# Side chains at the interface: a minibinder for a bacterial CGGC domain-containing protein

A proline in a target loop, with a histidine beside it, sits in the middle of the site on this bacterial CGGC domain-containing protein. An 80-residue minibinder faces it with its second and third helices. Everything said here about binding, structures and outcomes alike, comes from computed predictions rather than measurement.

Target sequence: MIDLNSKDYVVIVQCHIVKERCPGYNCEKAFHERTGGFAAYSRDKAYRTLNLTCGGCCGRALHRKLSNLTRRIKKQEGIDKSRIVVQLSSCITKDNFHAPPCPHLEYLKTLIARLGLDVREDTHISETSEKRRKAGLYSTNKDIE

Starting binder sequence: NRIEKLRKRLLKVIDILLKDYEKLYKKYPGDIDIMFTIKSLKIMRSYVKNTKKIDYWHLKKVRVMLKEYIKFMPKLIKEL

The predicted pose of the binder on its target:
């Protein structure tokens, strides 16, 4: 269980491809309101937020960005990487009618874990998308051979 | 129809990429970047093959992802 009260930084990671069209409004609103994937975050605690993209396929750009971030925060503020949590946005972690599921989810989580960073999933959760998912309107990938 | 033509083309590209990356994995077994690339390509193949009602936007997004894996192959080889 991740101790969110011990965190100073929340790094929101959004899909590189989706960000070509998405302004990130719903993710920022969900964090501001402590809804969706941010519901476990205390309203009474202030956090410093950063927004990054995954950098595209392969995930190496995200790893590089997060590695740079952890070094800068420690050098400039003396804050250890244990006080950072990475939140993978719903456009990466959820499938929905308008986008295929992200095939890189497990790779991204593996790269983040290799940096020693805590990772959480989901941001904004659409009621419409959840109804469609429960009704089986979105495909899921079951064929991992 | 446009969707089915793109679906078939993307499945062909995925199979070619899988063959190439699996060959590379045999030369560098245990490489995590290659392993997850193969895993991601298999996920994309299953999605493209098995999604009954897939729209054009979804296929274009897969196409963008596949283009990245094409670009990634020579970069990865240089680092190996």
């Amino acid at each position: 269980m991740i101790d969110l009260n011990s965190k100073d930084y929340v790094v929101i990671v959004q899909c590189h491809i989706v960000k070509e069209r998405c302004p990130g409004y719903n993710c920022e609103k969900a964090f501001h309101e402590r809804t969706g994937g941010f519901a476990a975050y205390s309203r009474d605690k202030a956090y410093r937020t950063l927004n990054l993209t995954c950098g595209g396929c392969c995930g190496r750009a995200l790893h590089r960005k997060l590695s740079n971030l952890t070094r800068r925060i420690k050098k400039q503020e003396g804050i250890d990487k244990s006080r950072i949590v990475v939140q993978l946005s719903s456009c990466i972690t959820k499938d929905n009618f308008h986008a295929p599921p992200c095939p890189h989810l497990e790779y991204l989580k593996t790269l983040i874990a290799r940096l020693g960073l805590d990772v959480r999933e989901d941001t904004h959760i659409s009621e419409t998308s959840e109804k469609r998912r429960k009704a089986g309107l979105y495909s899921t990938n079951k064929d991992i051979e | 129809n446009r969707i089915e033509k793109l679906r078939k083309r993307l499945l062909k590209v995925i199979d070619i990429l899988l063959k190439d990356y699996e060959k590379l994995y045999k030369k560098y077994p245990g490489d995590i970047d290659i392993m997850f690339t193969i895993k991601s390509l298999k996920i994309m193949r299953s999605y493209v093959k098995n999604t009954k009602k897939i729209d054009y936007w979804h296929l274009k997004k897969v196409r963008v992802m596949l283009k990245e894996y094409i670009k990634f192959m020579p970069k990865l080889i240089k680092e190996l």

Each step mutates the incumbent, the best design so far, and is compared with it. Target residues are always identified as such; all others belong to the binder.

## Step 1: K42H and H58I

What happens with K42H in helix 2 and H58I in helix 3?

Result: Predicted affinity holds steady, and the start remains the incumbent. I58 rests against target A99 and P100 as histidine did, but gives up the packing and backbone hydrogen bond with target H98. Position 42 hardly reaches the target in either form. A new hydrogen bond from Y47 to the backbone of target P101 may compensate.

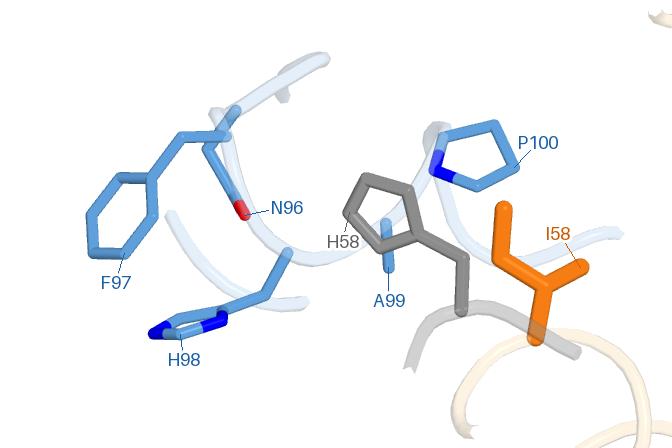
H58I beside target H98, A99 and P100, with the old side chain gray, the new one orange and target residues blue. These views use one predicted model apiece and draw its polar contacts as dashes; a bond that most other predictions lack is treated as absent in the text.

## Step 2: T51P and W57I

How does the binder fare with T51P in a loop and W57I in helix 3?

Result: There is no clear predicted gain or loss, so neither mutation is kept. Position 51 has no lasting contact before or after. W57 lies against target R21 and H98, whereas the smaller isoleucine only grazes that histidine, suggesting that the large ring contributes little.

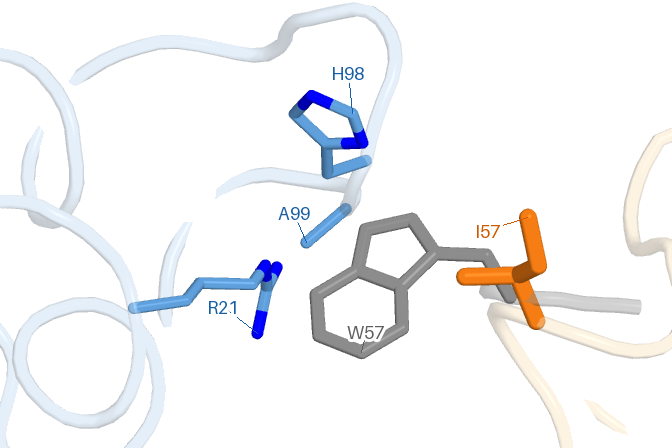
W57I near target R21, H98 and A99.

## Step 3: M44S

What does M44S do in helix 2?

Result: Predicted affinity is about the same, and methionine stays. Serine scarcely reaches target P103, which M44 leans on, and M65 also loses touch with that proline. These particular nonpolar contacts appear dispensable.

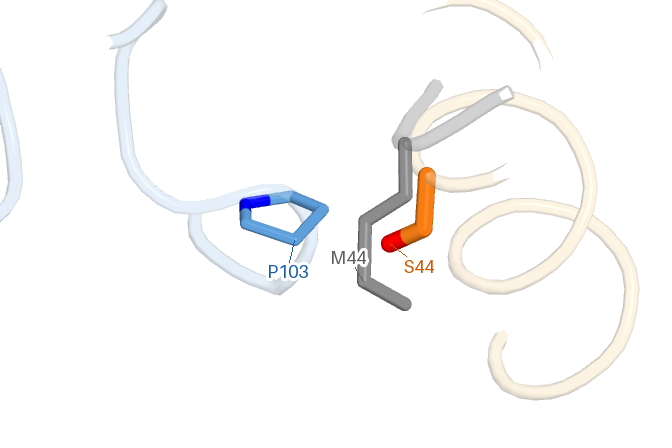
M44S next to target P103.

## Step 4: F36Q

What follows from F36Q in helix 2?

Result: The prediction is essentially unchanged, and the incumbent stands. Phenylalanine spreads across target E106, Y107 and T110, while glutamine meets only the tyrosine; I32 also parts from target R114. This target helix does not seem to require an aromatic partner.

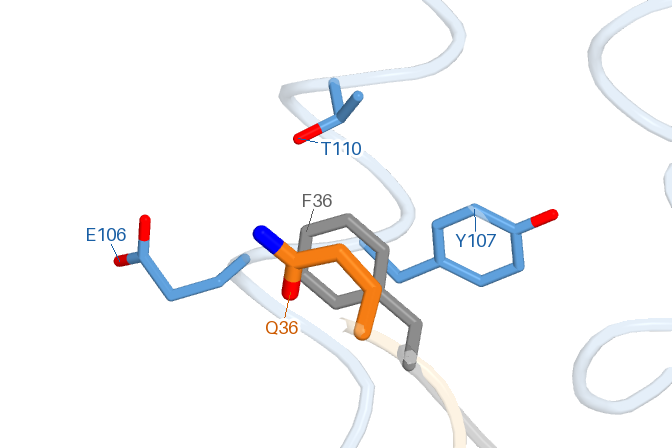
F36Q facing target E106, Y107 and T110.

## Step 5: W57F

How does W57F in helix 3 compare?

Result: Predicted affinity stays level, and the mutation is dropped. The smaller ring makes no lasting contact in place of tryptophan's with target R21 and H98, while elsewhere D33 settles against target R60. As in step 2, position 57 looks peripheral.

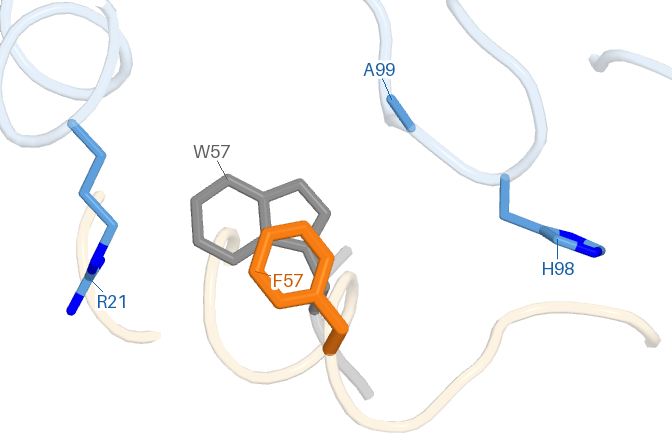
W57F with target R21, H98 and A99.

## Step 6: S40Y and Y47S

What comes of combining S40Y and Y47S in helix 2?

Result: Predicted affinity falls sharply, and the pair is discarded. In the incumbent, S40 nestles against target P103 and hydrogen-bonds to its backbone, while Y47 covers target P100. The variant cannot be placed reliably on the target, so its contacts are unknown. Added bulk at 40, the missing ring at 47, or both could be responsible.

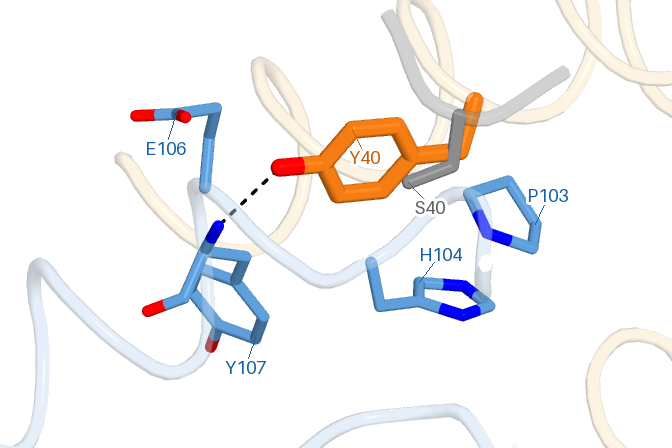
S40Y among target P103, H104, E106 and Y107.

## Step 7: M65F

What is the effect of M65F in helix 3?

Result: Predicted affinity barely moves, and M65 remains. Phenylalanine touches target I17 and P103 just as methionine does, so either large nonpolar side chain seems to suit this hydrophobic patch.

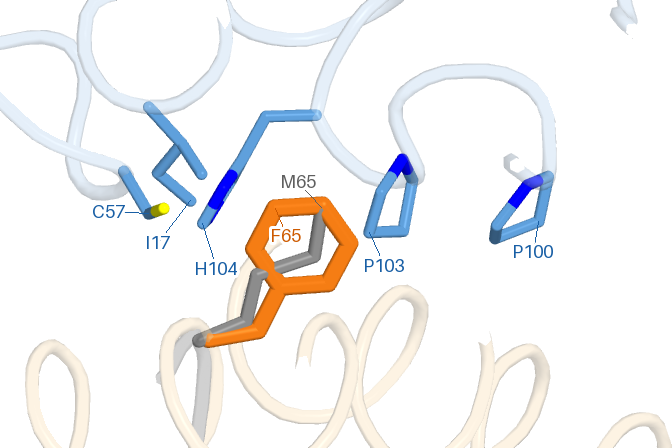
M65F near target I17, P103 and H104.

## Step 8: K61L and F72A

What do K61L and F72A do together in helix 3?

Result: The variant roughly ties the incumbent in predicted affinity and is not adopted. Leucine trades lysine's contact with target I17 for target A99 and P100. Alanine is too short to replace F72 against target C58 and R60. Both mutations may matter little, or their effects may cancel.

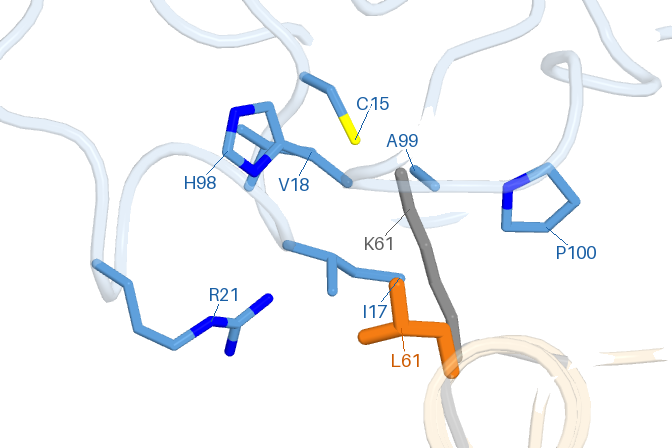
K61L amid target I17, A99 and P100.

## Step 9: D55K and H58Y

How does the binder respond to D55K in the loop and H58Y in helix 3?

Result: Predicted affinity rises, making this the incumbent. Y58 lies on target A99 and P100 without histidine's hydrogen bond to the backbone of target H98. K55 brushes target F97 and H98, where aspartate brushed only the former, and W57 leaves target R21. A larger ring may suit the proline, or the charge reversal may help, but the pair does not separate these possibilities.

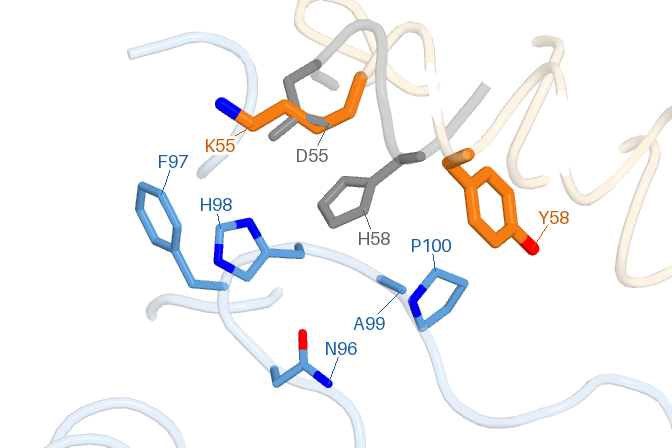
H58Y and D55K along target F97, H98, A99 and P100.

## Step 10: D33E

What happens when D33E lengthens an acidic side chain in helix 2?

Result: No appreciable change is predicted, and aspartate stays. Glutamate preserves the salt bridge to target R60 but loses the hydrogen bond and packing with target Y107. Meanwhile Y47 reaches target T140, and W57 returns to target R21. The charge pairing may be what matters most here.

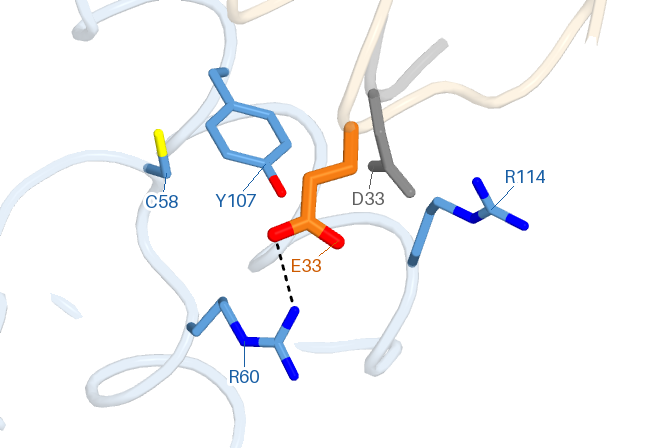
D33E near target R60, Y107 and R114.

## Step 11: S40Y and M44V

Where does pairing S40Y with M44V in helix 2 lead?

Result: The predicted loss is large, and the incumbent is retained. Y40 presses on target P103, H104 and Y107 but lacks serine's hydrogen bond to the proline's backbone. V44 still touches target P103. Since S40Y also features in step 6, and shortening position 44 is tolerated in step 3, tyrosine crowding a tight polar spot is the likelier cause, though it is not tested alone.

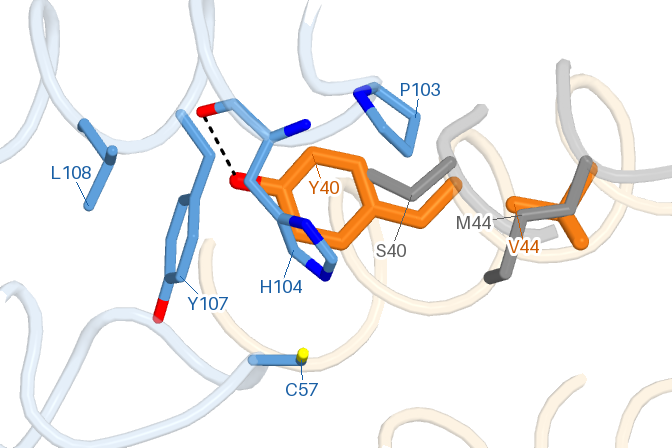
S40Y and M44V around target P103, H104 and Y107.

## Step 12: K53H and M65V

What do K53H in the loop and M65V in helix 3 bring?

Result: Predicted affinity decreases, so both are set aside. Neither residue at 53 holds a target contact. In this incumbent M65 spans target P103 and H104, but valine reaches only the histidine, which S40 now also touches. Given that phenylalanine is tolerated, valine may be too short; its branched shape also tends to suit helices less well.

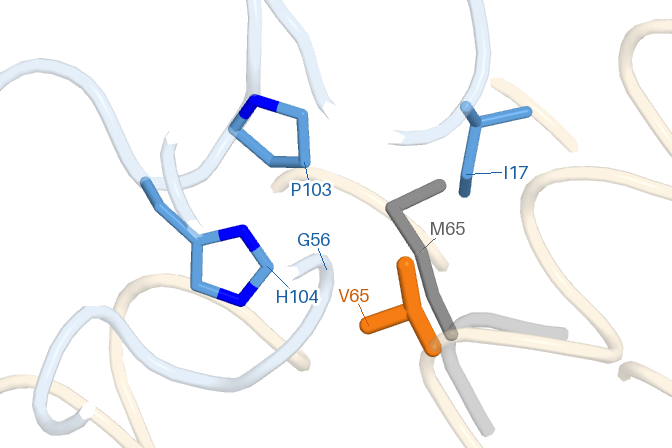
M65V beside target I17, P103 and H104.

## Step 13: D33M

How does D33M in helix 2 affect the design?

Result: It brings a predicted loss, and D33 stays. Methionine lies against target R60 and Y107 but forms neither the salt bridge nor the hydrogen bond. Glutamate gives up that hydrogen bond with no evident cost in step 10, which points to the negative charge as the important feature.

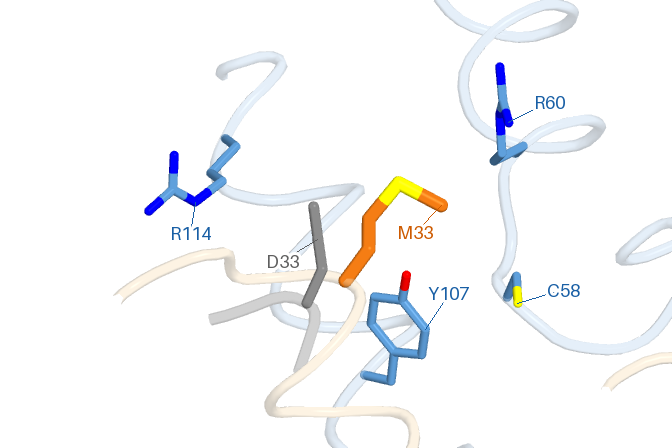
D33M facing target R60 and Y107.

## Step 14: K53R

What does K53R do in the loop?

Result: Predicted affinity is much as before, and lysine is kept. Both side chains are positive and neither engages the target steadily, so the interface has little reason to respond.

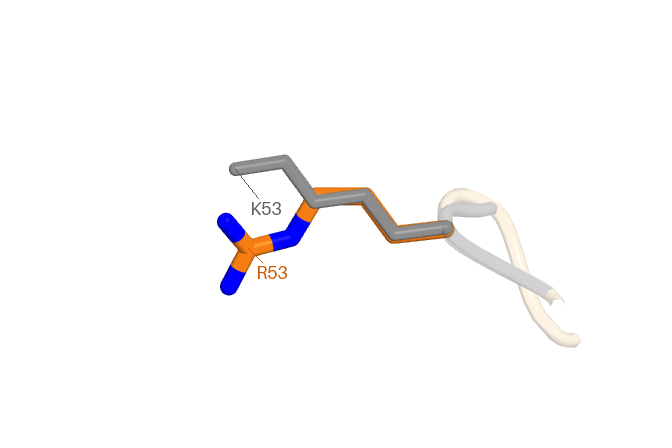
K53R, with the old binder laid onto the new pose and no target residue near enough to draw.

## Step 15: F36W and I43W

What happens with F36W and I43W in helix 2?

Result: Predicted affinity falls steeply, and neither mutation is carried forward. W36 keeps target E106 and Y107 but loses target T110, while W43 adds target P100 to isoleucine's contact with target P103. These modest shifts do not explain so large a loss. Either tryptophan may be too bulky for the helix to seat well.

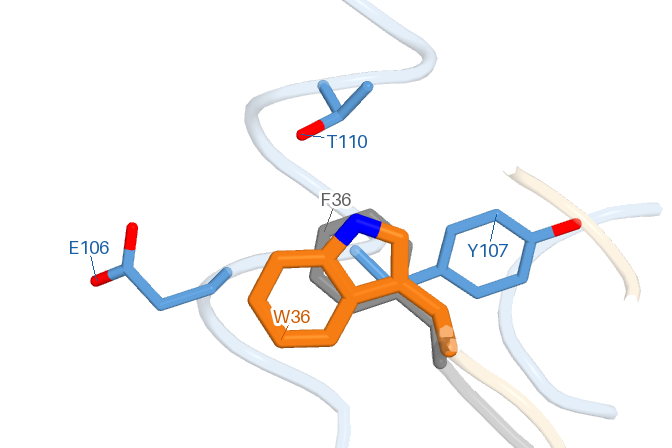
F36W against target E106, Y107 and T110.

## Step 16: Y69Q

How does the design fare with Y69Q in helix 3?

Result: Predicted affinity increases greatly, and the variant becomes the incumbent. Glutamine retains the hydrogen bond to target H104 while shedding tyrosine's packing against target C58 and H104. S40 now meets target H104, and I43 reaches target N141 and I144. A slimmer polar side chain plausibly lets helix 2 settle closer.

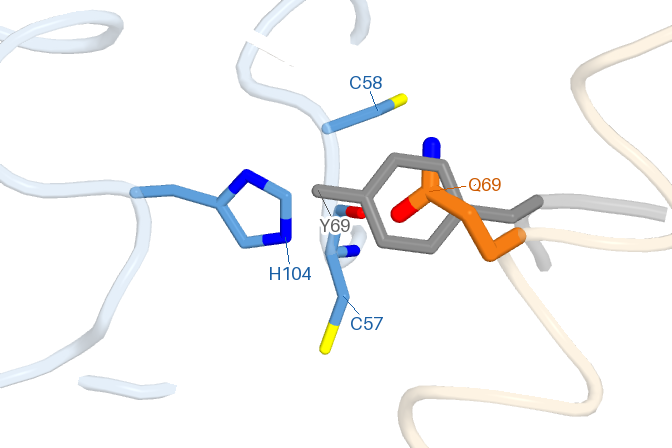
Y69Q beside target C57, C58 and H104.

## Step 17: F36Q and I43V

What comes of F36Q with I43V in helix 2?

Result: Predicted affinity is about even, so the incumbent stays. Q36 loses target E106, keeps target Y107 and hydrogen-bonds to target T110. V43 holds target P103 but exchanges packing with target N141 and I144 for a backbone hydrogen bond to that asparagine. D33 gains a salt bridge to target R114, while S40 and S46 lose packing with target P103 and I144, respectively. New polar bonds may offset the looser fit.

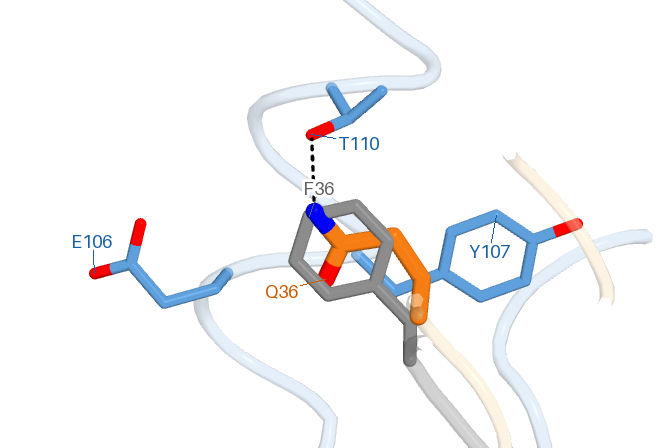
F36Q alongside target E106, Y107 and T110.

## Step 18: K55N and Y58H

What follows from K55N in the loop and Y58H in helix 3?

Result: Predicted affinity falls, and the pair is rejected. N55 loses the contact K55 now makes with target H98. Histidine at 58 hydrogen-bonds to the backbone of target F97, H98 and A99 but leaves target P100, and E68 loses its hydrogen bonds to target H16 and the backbone of target C57. The new bonds apparently do not compensate, though neither mutation can be singled out.

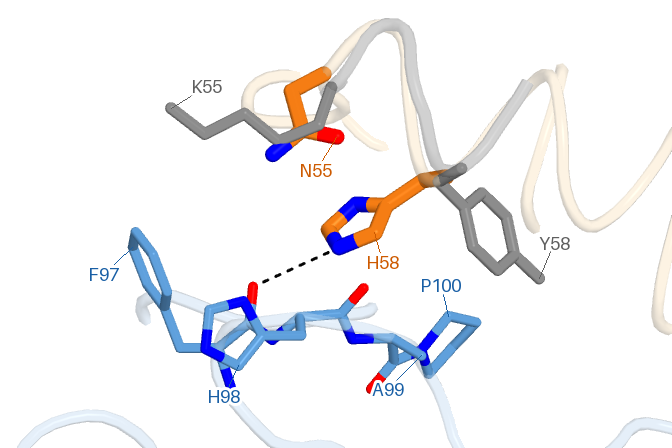
Y58H and K55N along target F97, H98, A99 and P100.

## The best design overall

The variant from step 16 ranks highest. It carries D55K, H58Y and Y69Q, with a large predicted gain over the start and a confidently modelled interface.

Final binder sequence: NRIEKLRKRLLKVIDILLKDYEKLYKKYPGDIDIMFTIKSLKIMRSYVKNTKKIKYWYLKKVRVMLKEQIKFMPKLIKEL

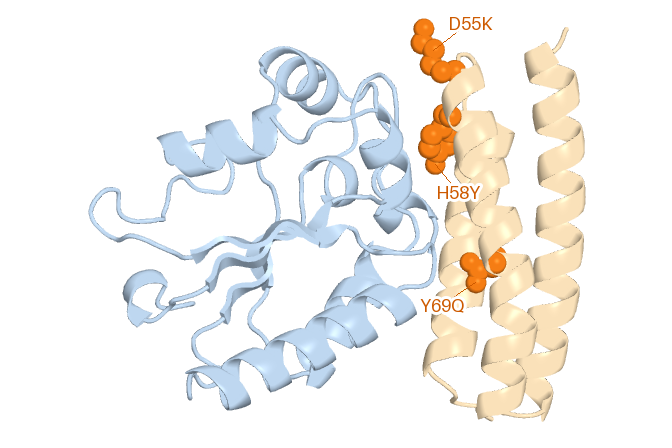
The whole final complex, with the target pale blue, the binder pale orange and the side chains changed by D55K, H58Y and Y69Q as orange spheres.

## What does this target want from a binder?

Around target P103 and H104, the predictions favor compact hydrogen-bonding side chains: serine at 40 and, most clearly, glutamine rather than tyrosine at 69. Nearby they favor a large nonpolar residue at 65, methionine or phenylalanine, and accept isoleucine or valine at 43.

Opposite target R60 they favor an acid at 33, either aspartate or glutamate. Along target H98, A99 and P100 they favor K55 and Y58, supported only as a pair. E68 hydrogen-bonds to target H16 and C57, and E79 pairs with target R60, but neither position is varied. Positions 36, 44 and 57 tolerate smaller side chains.

The predictions argue against removing the charge at 33. With less certainty, because each comes with another mutation, they disfavor tyrosine at 40, serine at 47, valine at 65, and tryptophans at 36 and 43 together. At the center of this site, they appear to reward close fit more than added bulk.